Nanobody variants against a bacterial thiamine-binding protein

The nanobody covers a patch of helices and loops on a bacterial thiamine-binding protein domain-containing protein. This surface combines a cluster of acidic glutamates with exposed loop backbone and the nonpolar side chains of proline, methionine and alanine.

Target sequence: MSVLMEFAVFPTDKGESVSAYVARVLRVVRQSGHPHQLTAMGTIVETETMAEATELLNRAYAVLAEDCNRVYATAKFDVRAGPMGRLEAKVKSVEEKVRGA

Starting nanobody: DVQLVESGGGLVQPGGSLRLSCAASGFTFSSSRMSWFRQAPGKEREFIGAIHRSDGSTYYADSEKGRFTISRDNSKNTLYLQMNSLRPEDTAVYYCAARIVLESRGGIGITYWGQGTLVTVSS

Structure prediction before any mutation:
Amino acid sequence: MSVLMEFAVFPTDKGESVSAYVARVLRVVRQSGHPHQLTAMGTIVETETMAEATELLNRAYAVLAEDCNRVYATAKFDVRAGPMGRLEAKVKSVEEKVRGA
Amino acid sequence: DVQLVESGGGLVQPGGSLRLSCAASGFTFSSSRMSWFRQAPGKEREFIGAIHRSDGSTYYADSEKGRFTISRDNSKNTLYLQMNSLRPEDTAVYYCAARIVLESRGGIGITYWGQGTLVTVSS
């Protein structure tokens, strides 16, 4: 099983600058040991199960819930039977096609 | 009783190589995701890479691409980390971790940690 989750979690009660809070979320992802990639709009993570993905999302929220009164969160999922390794392979394939033009 | 015991750490010169081992017991090794982490003095624990339970494919943190290789021997319940072209920045305590996914927890895993083995890269 391979679950790709693209998500973003950030506070809405802290004005325009949220970078420090987003850094907390990224730290949770980095410590999880799940394959991941930062994007301009969020983070892509690959997990072995849907439950692992939603648990990671909950942990990401939890580090903001300590001192944020309003949190915006988005997540979308692409769930596929078969082996892990899609995240690294998908990015590499796109880069090769762009360069190979 | 889940146990993870790392070994193979020590002092190595820059540019050298070292192979770490992690002996595992108390769980079904072949069906668990196994990972290596490290923690340098004064820094947070940092993910190095993992080997998946399903097909043995590997994933590495971007910072460690090309120098480190993770492998496993299911007949010996042992995880390995081959480290090449070592640099002083690689000095850290290296940890083995097992992620054991439980159906009784709805597919959510538990991570178990070893005690770590010290690697020092110094001239």

All structures and outcomes here are computed rather than measured, with each edit's effect inferred from a prediction of how the two proteins fit together. Numbering runs sequentially along each chain, not by an antibody scheme, and residues belong to the binder unless marked as the target's. Each design is built on and compared with the template, the best design so far, initially the starting nanobody.

What happens when H52E, R53K and S57I are made together in CDR2?

Result: The trio is predicted to diminish binding sharply. In the template, His52 rests against target Pro35 and Met84, Arg53 forms a salt bridge with target Glu48, and Ser57 grazes target Met84. The variant cannot be placed reliably. A glutamate near target Glu48 may be repelled, but the edits cannot be judged separately.

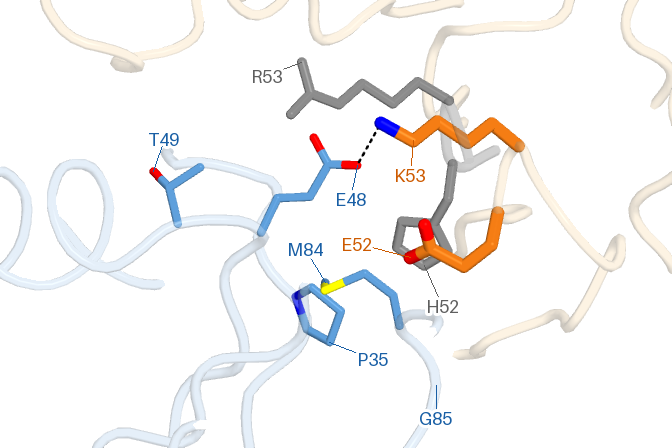
H52E and R53K near target Pro35, Glu48 and Met84, with old side chains gray, new ones orange and target residues blue. Dashes in these pictures mark polar contacts in a single prediction; the description keeps to bonds found in a majority of the models.

How does H52R fare alone?

Result: A large drop in binding is predicted. Histidine's packing against target Pro35 and Met84 gives way to a complex with no dependable arrangement. In this background, a flexible, charged chain may be a poor substitute for a ring.

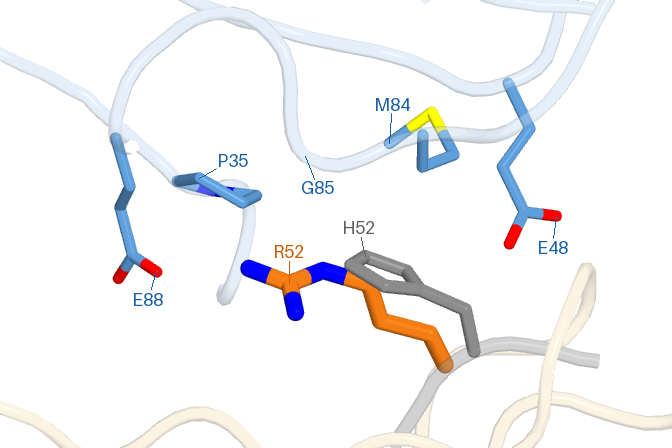
H52R beside target Pro35, Glu48 and Met84.

What if H52R comes with the CDR3 edits L102Y and G109V?

Result: The combination is predicted to boost binding, and all three edits enter the template. Arg52 lies against target Glu48 and Met84. Where Gly109 offered a backbone hydrogen bond to target Glu52, Val109 packs against target Ala51, Glu52 and Glu55. Neither leucine nor tyrosine at 102 keeps a steady contact. The backbones of Arg53 and Ser54 gain hydrogen bonds to target Glu48, while Arg99 loses its salt bridge to target Glu52. Valine's added packing is a plausible cause of the gain, though it is not tested alone.

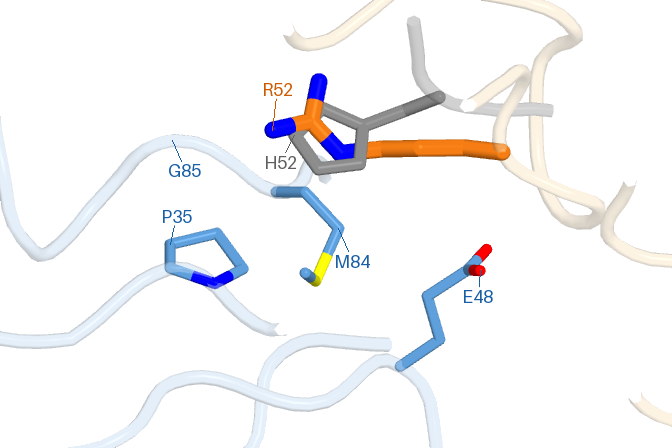
H52R among target Pro35, Glu48, Met84 and Gly85.

What does R53Y do in CDR2?

Result: It is predicted to diminish binding greatly. Arg53 hydrogen-bonds to target Glu48 through its backbone, whereas the tyrosine variant finds no convincing placement. Tyrosine has the same backbone, so the cause may be its bulky ring or the loss of positive charge beside an acidic patch.

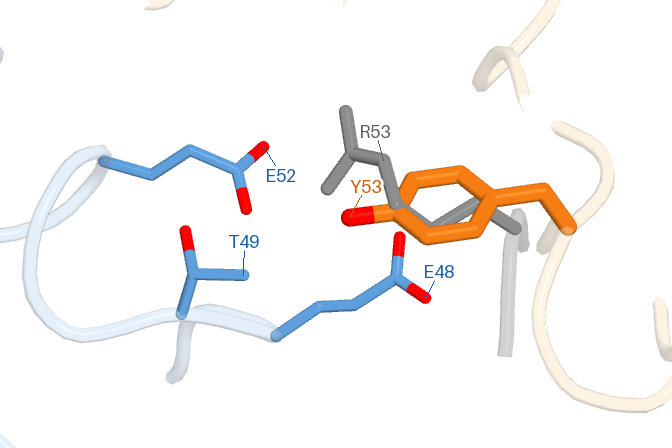
R53Y laid onto the template's pose, near target Glu48, Thr49 and Glu52.

How does R33K in CDR1 compare with the template?

Result: Predicted binding is essentially unchanged, and Arg33 stays. Arginine's hydrogen bond to the backbone of target Gly33 is exchanged for one from lysine to target His34, while Arg99 loses its own bond to that histidine. Either long, basic side chain seems able to reach this target loop.

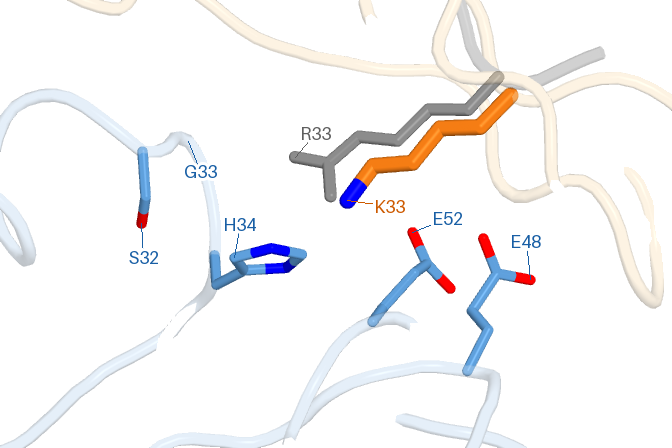
R33K near target Ser32, Gly33 and His34.

What follows from R33F in CDR1 with G107P and V109A in CDR3?

Result: Together they are predicted to diminish binding severely. Phenylalanine cannot make arginine's hydrogen bond to target Gly33. Ala109 keeps its packing with target Glu52 but not target Ala51 or Glu55, and position 107 only brushes target Ala51 either way. New contacts from framework Phe37 and Arg45 to target Gln31 evidently do not compensate, although each edit's share is unknown.

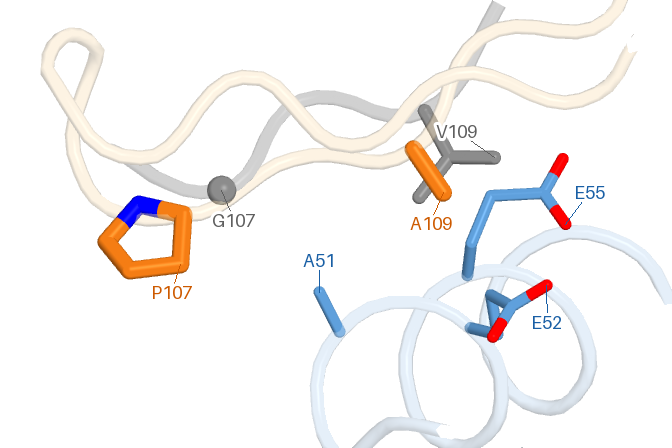
V109A and G107P beside target Ala51, Glu52 and Glu55.

What is the effect of R52L in CDR2?

Result: Binding is expected to stay about level, so the template keeps Arg52. Leucine lies against target Glu48 and Met84 just as arginine does, suggesting that packing matters more than positive charge here.

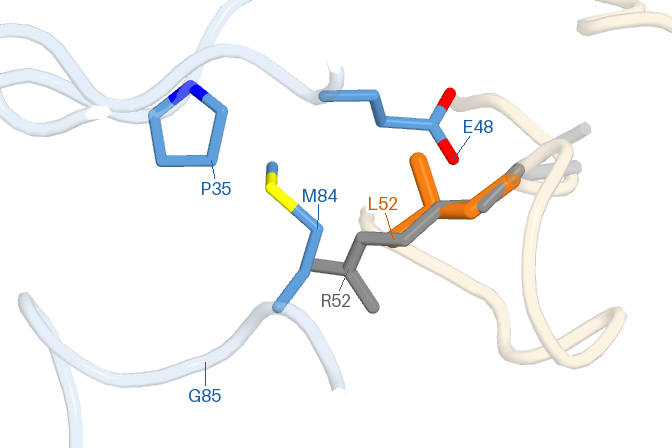
R52L near target Pro35, Glu48 and Met84.

And what of R52W?

Result: Tryptophan is predicted to boost binding and joins the template. It keeps the contacts with target Glu48 and Met84 and adds target Pro35, probably because its broad ring spans these neighbouring loops. Asp55 now packs against target Met84 and hydrogen-bonds to its backbone, and Tyr59 bonds to the backbone of target Gly33. Arg99 gives up its hydrogen bond to target His34.

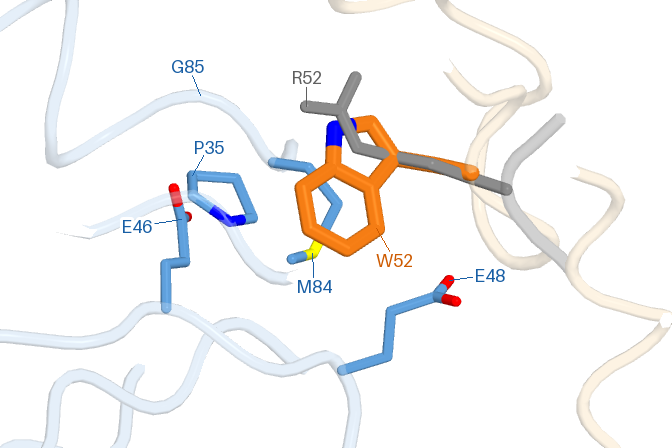
R52W among target Pro35, Glu46, Glu48 and Met84.

What happens with W52S?

Result: This edit is predicted to diminish binding. Tryptophan covers target Pro35, Glu48 and Met84, while the small serine scarcely reaches the glutamate. Ser54 also loses a hydrogen bond to target Glu48, and Asp55 lets go of target Met84, so the large ring may help position its neighbours.

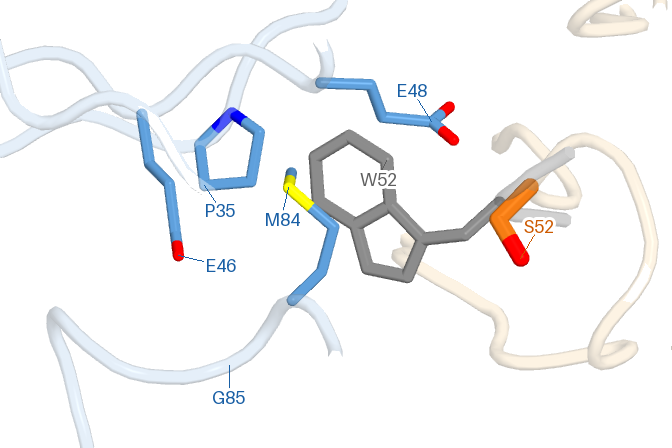
W52S beside target Pro35, Glu48 and Met84.

How does a design fare with R33S in CDR1 plus S54G and Y59R in CDR2?

Result: Predicted binding falls. Ser33 hydrogen-bonds to target Glu48 instead of the backbone of target Gly33, and Gly54 loses serine's bonds to that glutamate. Arg59 preserves tyrosine's contacts with target Gly33 and Pro35. Arg53 and Arg99 gain salt bridges to target Glu52, but Asp55 parts from target Met84. The lost contacts may outweigh the new ones, though no single edit can be blamed.

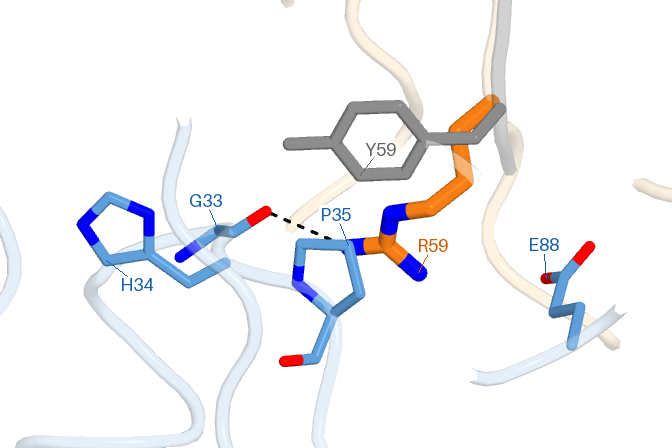
Y59R near target Gly33, His34 and Pro35.

What does D55V do in CDR2?

Result: It is predicted to diminish binding strongly. Asp55 both packs against target Met84 and accepts a hydrogen bond from its backbone. Valine's side chain cannot accept one and has no lasting target contact. Hydrogen bonds from Ser54 to target Glu48 and from Tyr59 to target Gly33 disappear too, suggesting a disturbance across the loop.

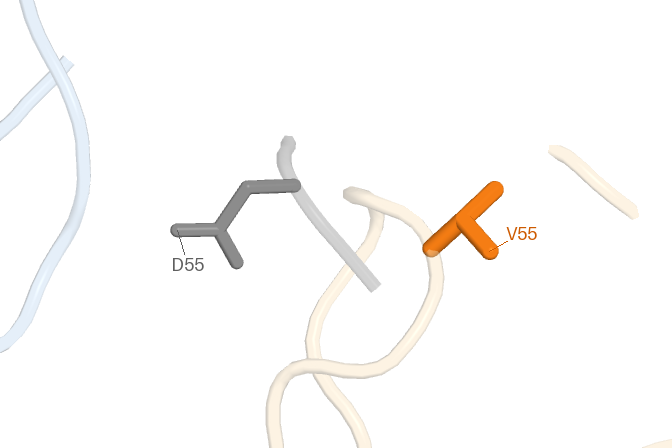
D55V, with the template binder laid onto the variant's pose and no target residue close enough to draw.

How about D55R?

Result: Weaker binding is predicted. Arginine makes no stable contact in place of aspartate's hold on target Met84, and Ser54 and Tyr59 lose their hydrogen bonds to the target. Binder Arg99 also ends up near the like-charged target Arg59. Both replacements at 55 point to a preference for a short hydrogen-bond acceptor.

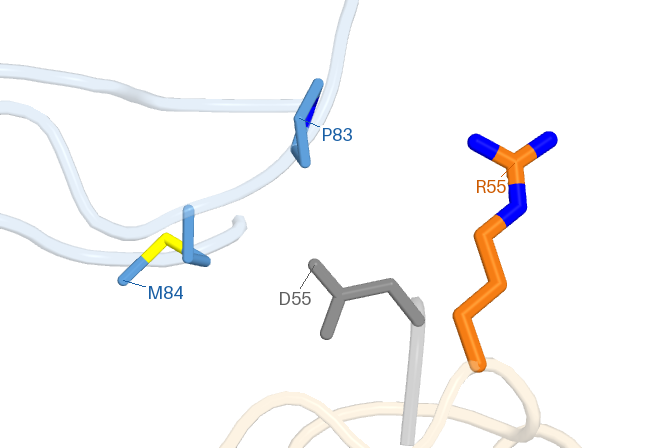
D55R near target Pro83 and Met84.

What is the effect of E103N in CDR3?

Result: Modelled binding holds about steady, and the template is retained. Neither glutamate nor asparagine consistently touches the target, which probably explains why removing this charge matters so little.

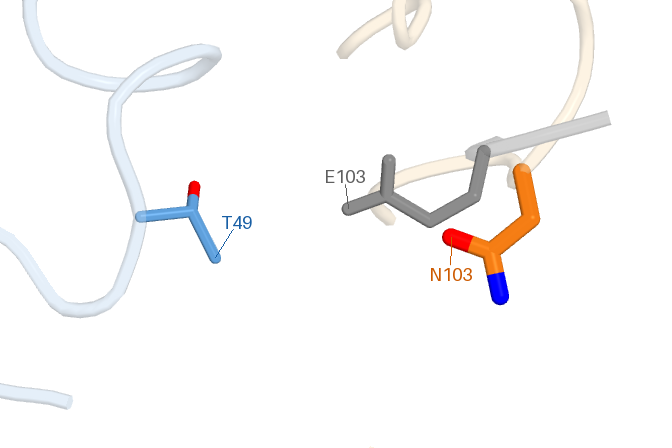
E103N with target Thr49.

What happens with V109P in CDR3?

Result: Proline is predicted to diminish binding substantially. It retains valine's contact with target Glu52 but loses target Ala51 and Glu55 along the same helix. Arg99 trades its contacts with target Ser32 and His34 for a salt bridge to target Glu52, and comes close to target Arg59. Proline's constrained ring may both cover the helix poorly and reshape CDR3.

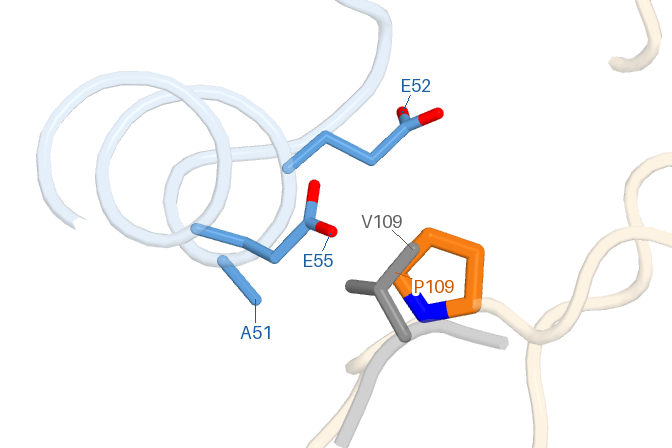
V109P beside target Ala51, Glu52 and Glu55.

How does S54D in CDR2 fare?

Result: A steep loss of binding is predicted. Ser54 hydrogen-bonds to target Glu48 through both backbone and side chain, while the variant has no trustworthy docked structure. Repulsion between the new aspartate and that glutamate is a likely reason.

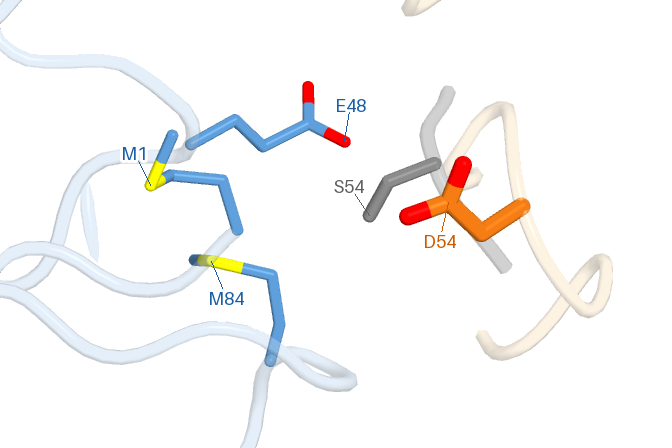
S54D near target Met1, Glu48 and Met84.

What follows from R53K in CDR2 with E103A and V109A in CDR3?

Result: The set is predicted to diminish binding markedly. Lys53 reproduces arginine's contacts with target Glu48, and position 103 still has no regular partner. Ala109, however, only skims target Glu52 where valine covered a stretch of helix, and Val101 loses its packing on that glutamate. The smaller side chain at 109 is the likeliest cause, but this design does not isolate it.

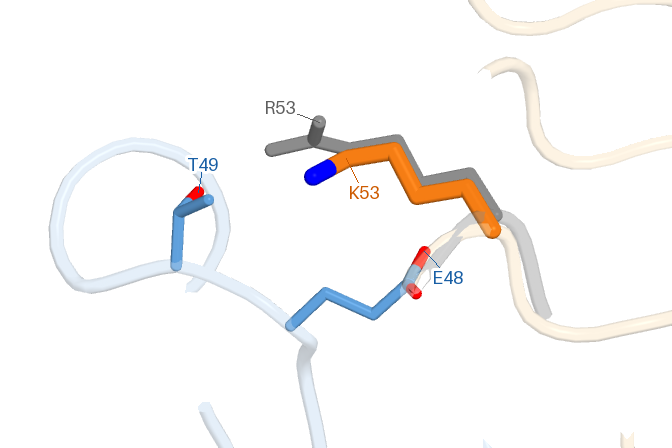
R53K beside target Glu48 and Thr49.

What does R53N do in CDR2?

Result: Predicted binding drops far below the template's. Arg53 lies against target Glu48 and bonds to it through the backbone, but the asparagine variant cannot be positioned with confidence. As with tyrosine, a neutral side chain may suit this acidic surface less than a long, positive one.

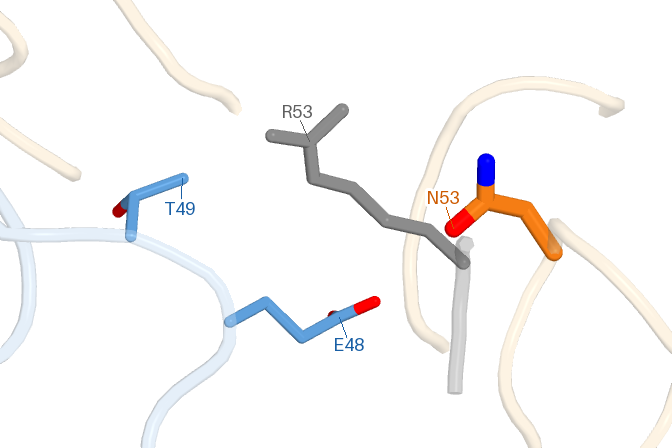
R53N laid onto the template's pose, near target Glu48 and Thr49.

What is the effect of R99L in CDR3?

Result: Leucine is predicted to boost binding and is carried forward. Arg99 hydrogen-bonds to the backbone of target Ser32 and packs against target His34 and Glu52, whereas leucine keeps only the glutamate contact. Arg33 now takes up the bond to target Ser32 and rests on target Gly33, and Phe37 meets target Gln31. The shorter, neutral side chain may let these neighbours settle closer.

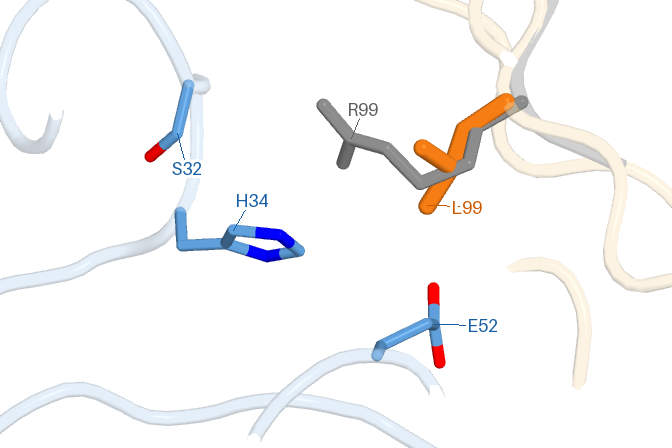
R99L among target Ser32, His34 and Glu52.

The best design overall carries H52W, R99L, L102Y and G109V relative to the starting nanobody, and is predicted to bind far better, with a confidently modelled interface.

Final sequence: DVQLVESGGGLVQPGGSLRLSCAASGFTFSSSRMSWFRQAPGKEREFIGAIWRSDGSTYYADSEKGRFTISRDNSKNTLYLQMNSLRPEDTAVYYCAALIVYESRGGIVITYWGQGTLVTVSS

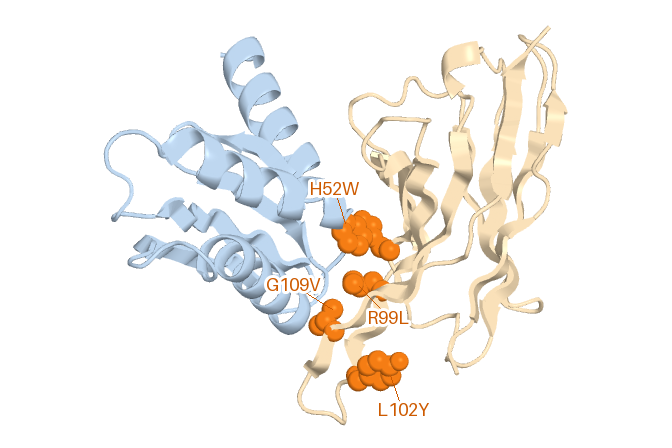
The whole final complex, with the target pale blue, the binder pale orange and side chains that differ from the start as orange spheres.

Against this target, the predictions favor an interface built around CDR2. They prefer a large aromatic at 52 across target Pro35, Glu48 and Met84, arginine at 53 beside the glutamates, serine at 54 bonding to target Glu48, and aspartate at 55 reaching the backbone of target Met84. In CDR3, they favor compact hydrophobic side chains on the target helix, with leucine at 99 and valine at 109. Arginine or lysine serves at 33 beside the loop holding target Gly33 and His34. Position 103 tolerates asparagine, and Tyr102 has no demonstrated role of its own.

The predictions argue against serine at 52, tyrosine or asparagine at 53, a negative charge at 54, valine or arginine at 55, and proline or probably alanine at 109. Although the patch is acidic, extra salt bridges do not ensure better predicted binding. The favored designs pair close packing with an intact set of CDR2 hydrogen bonds.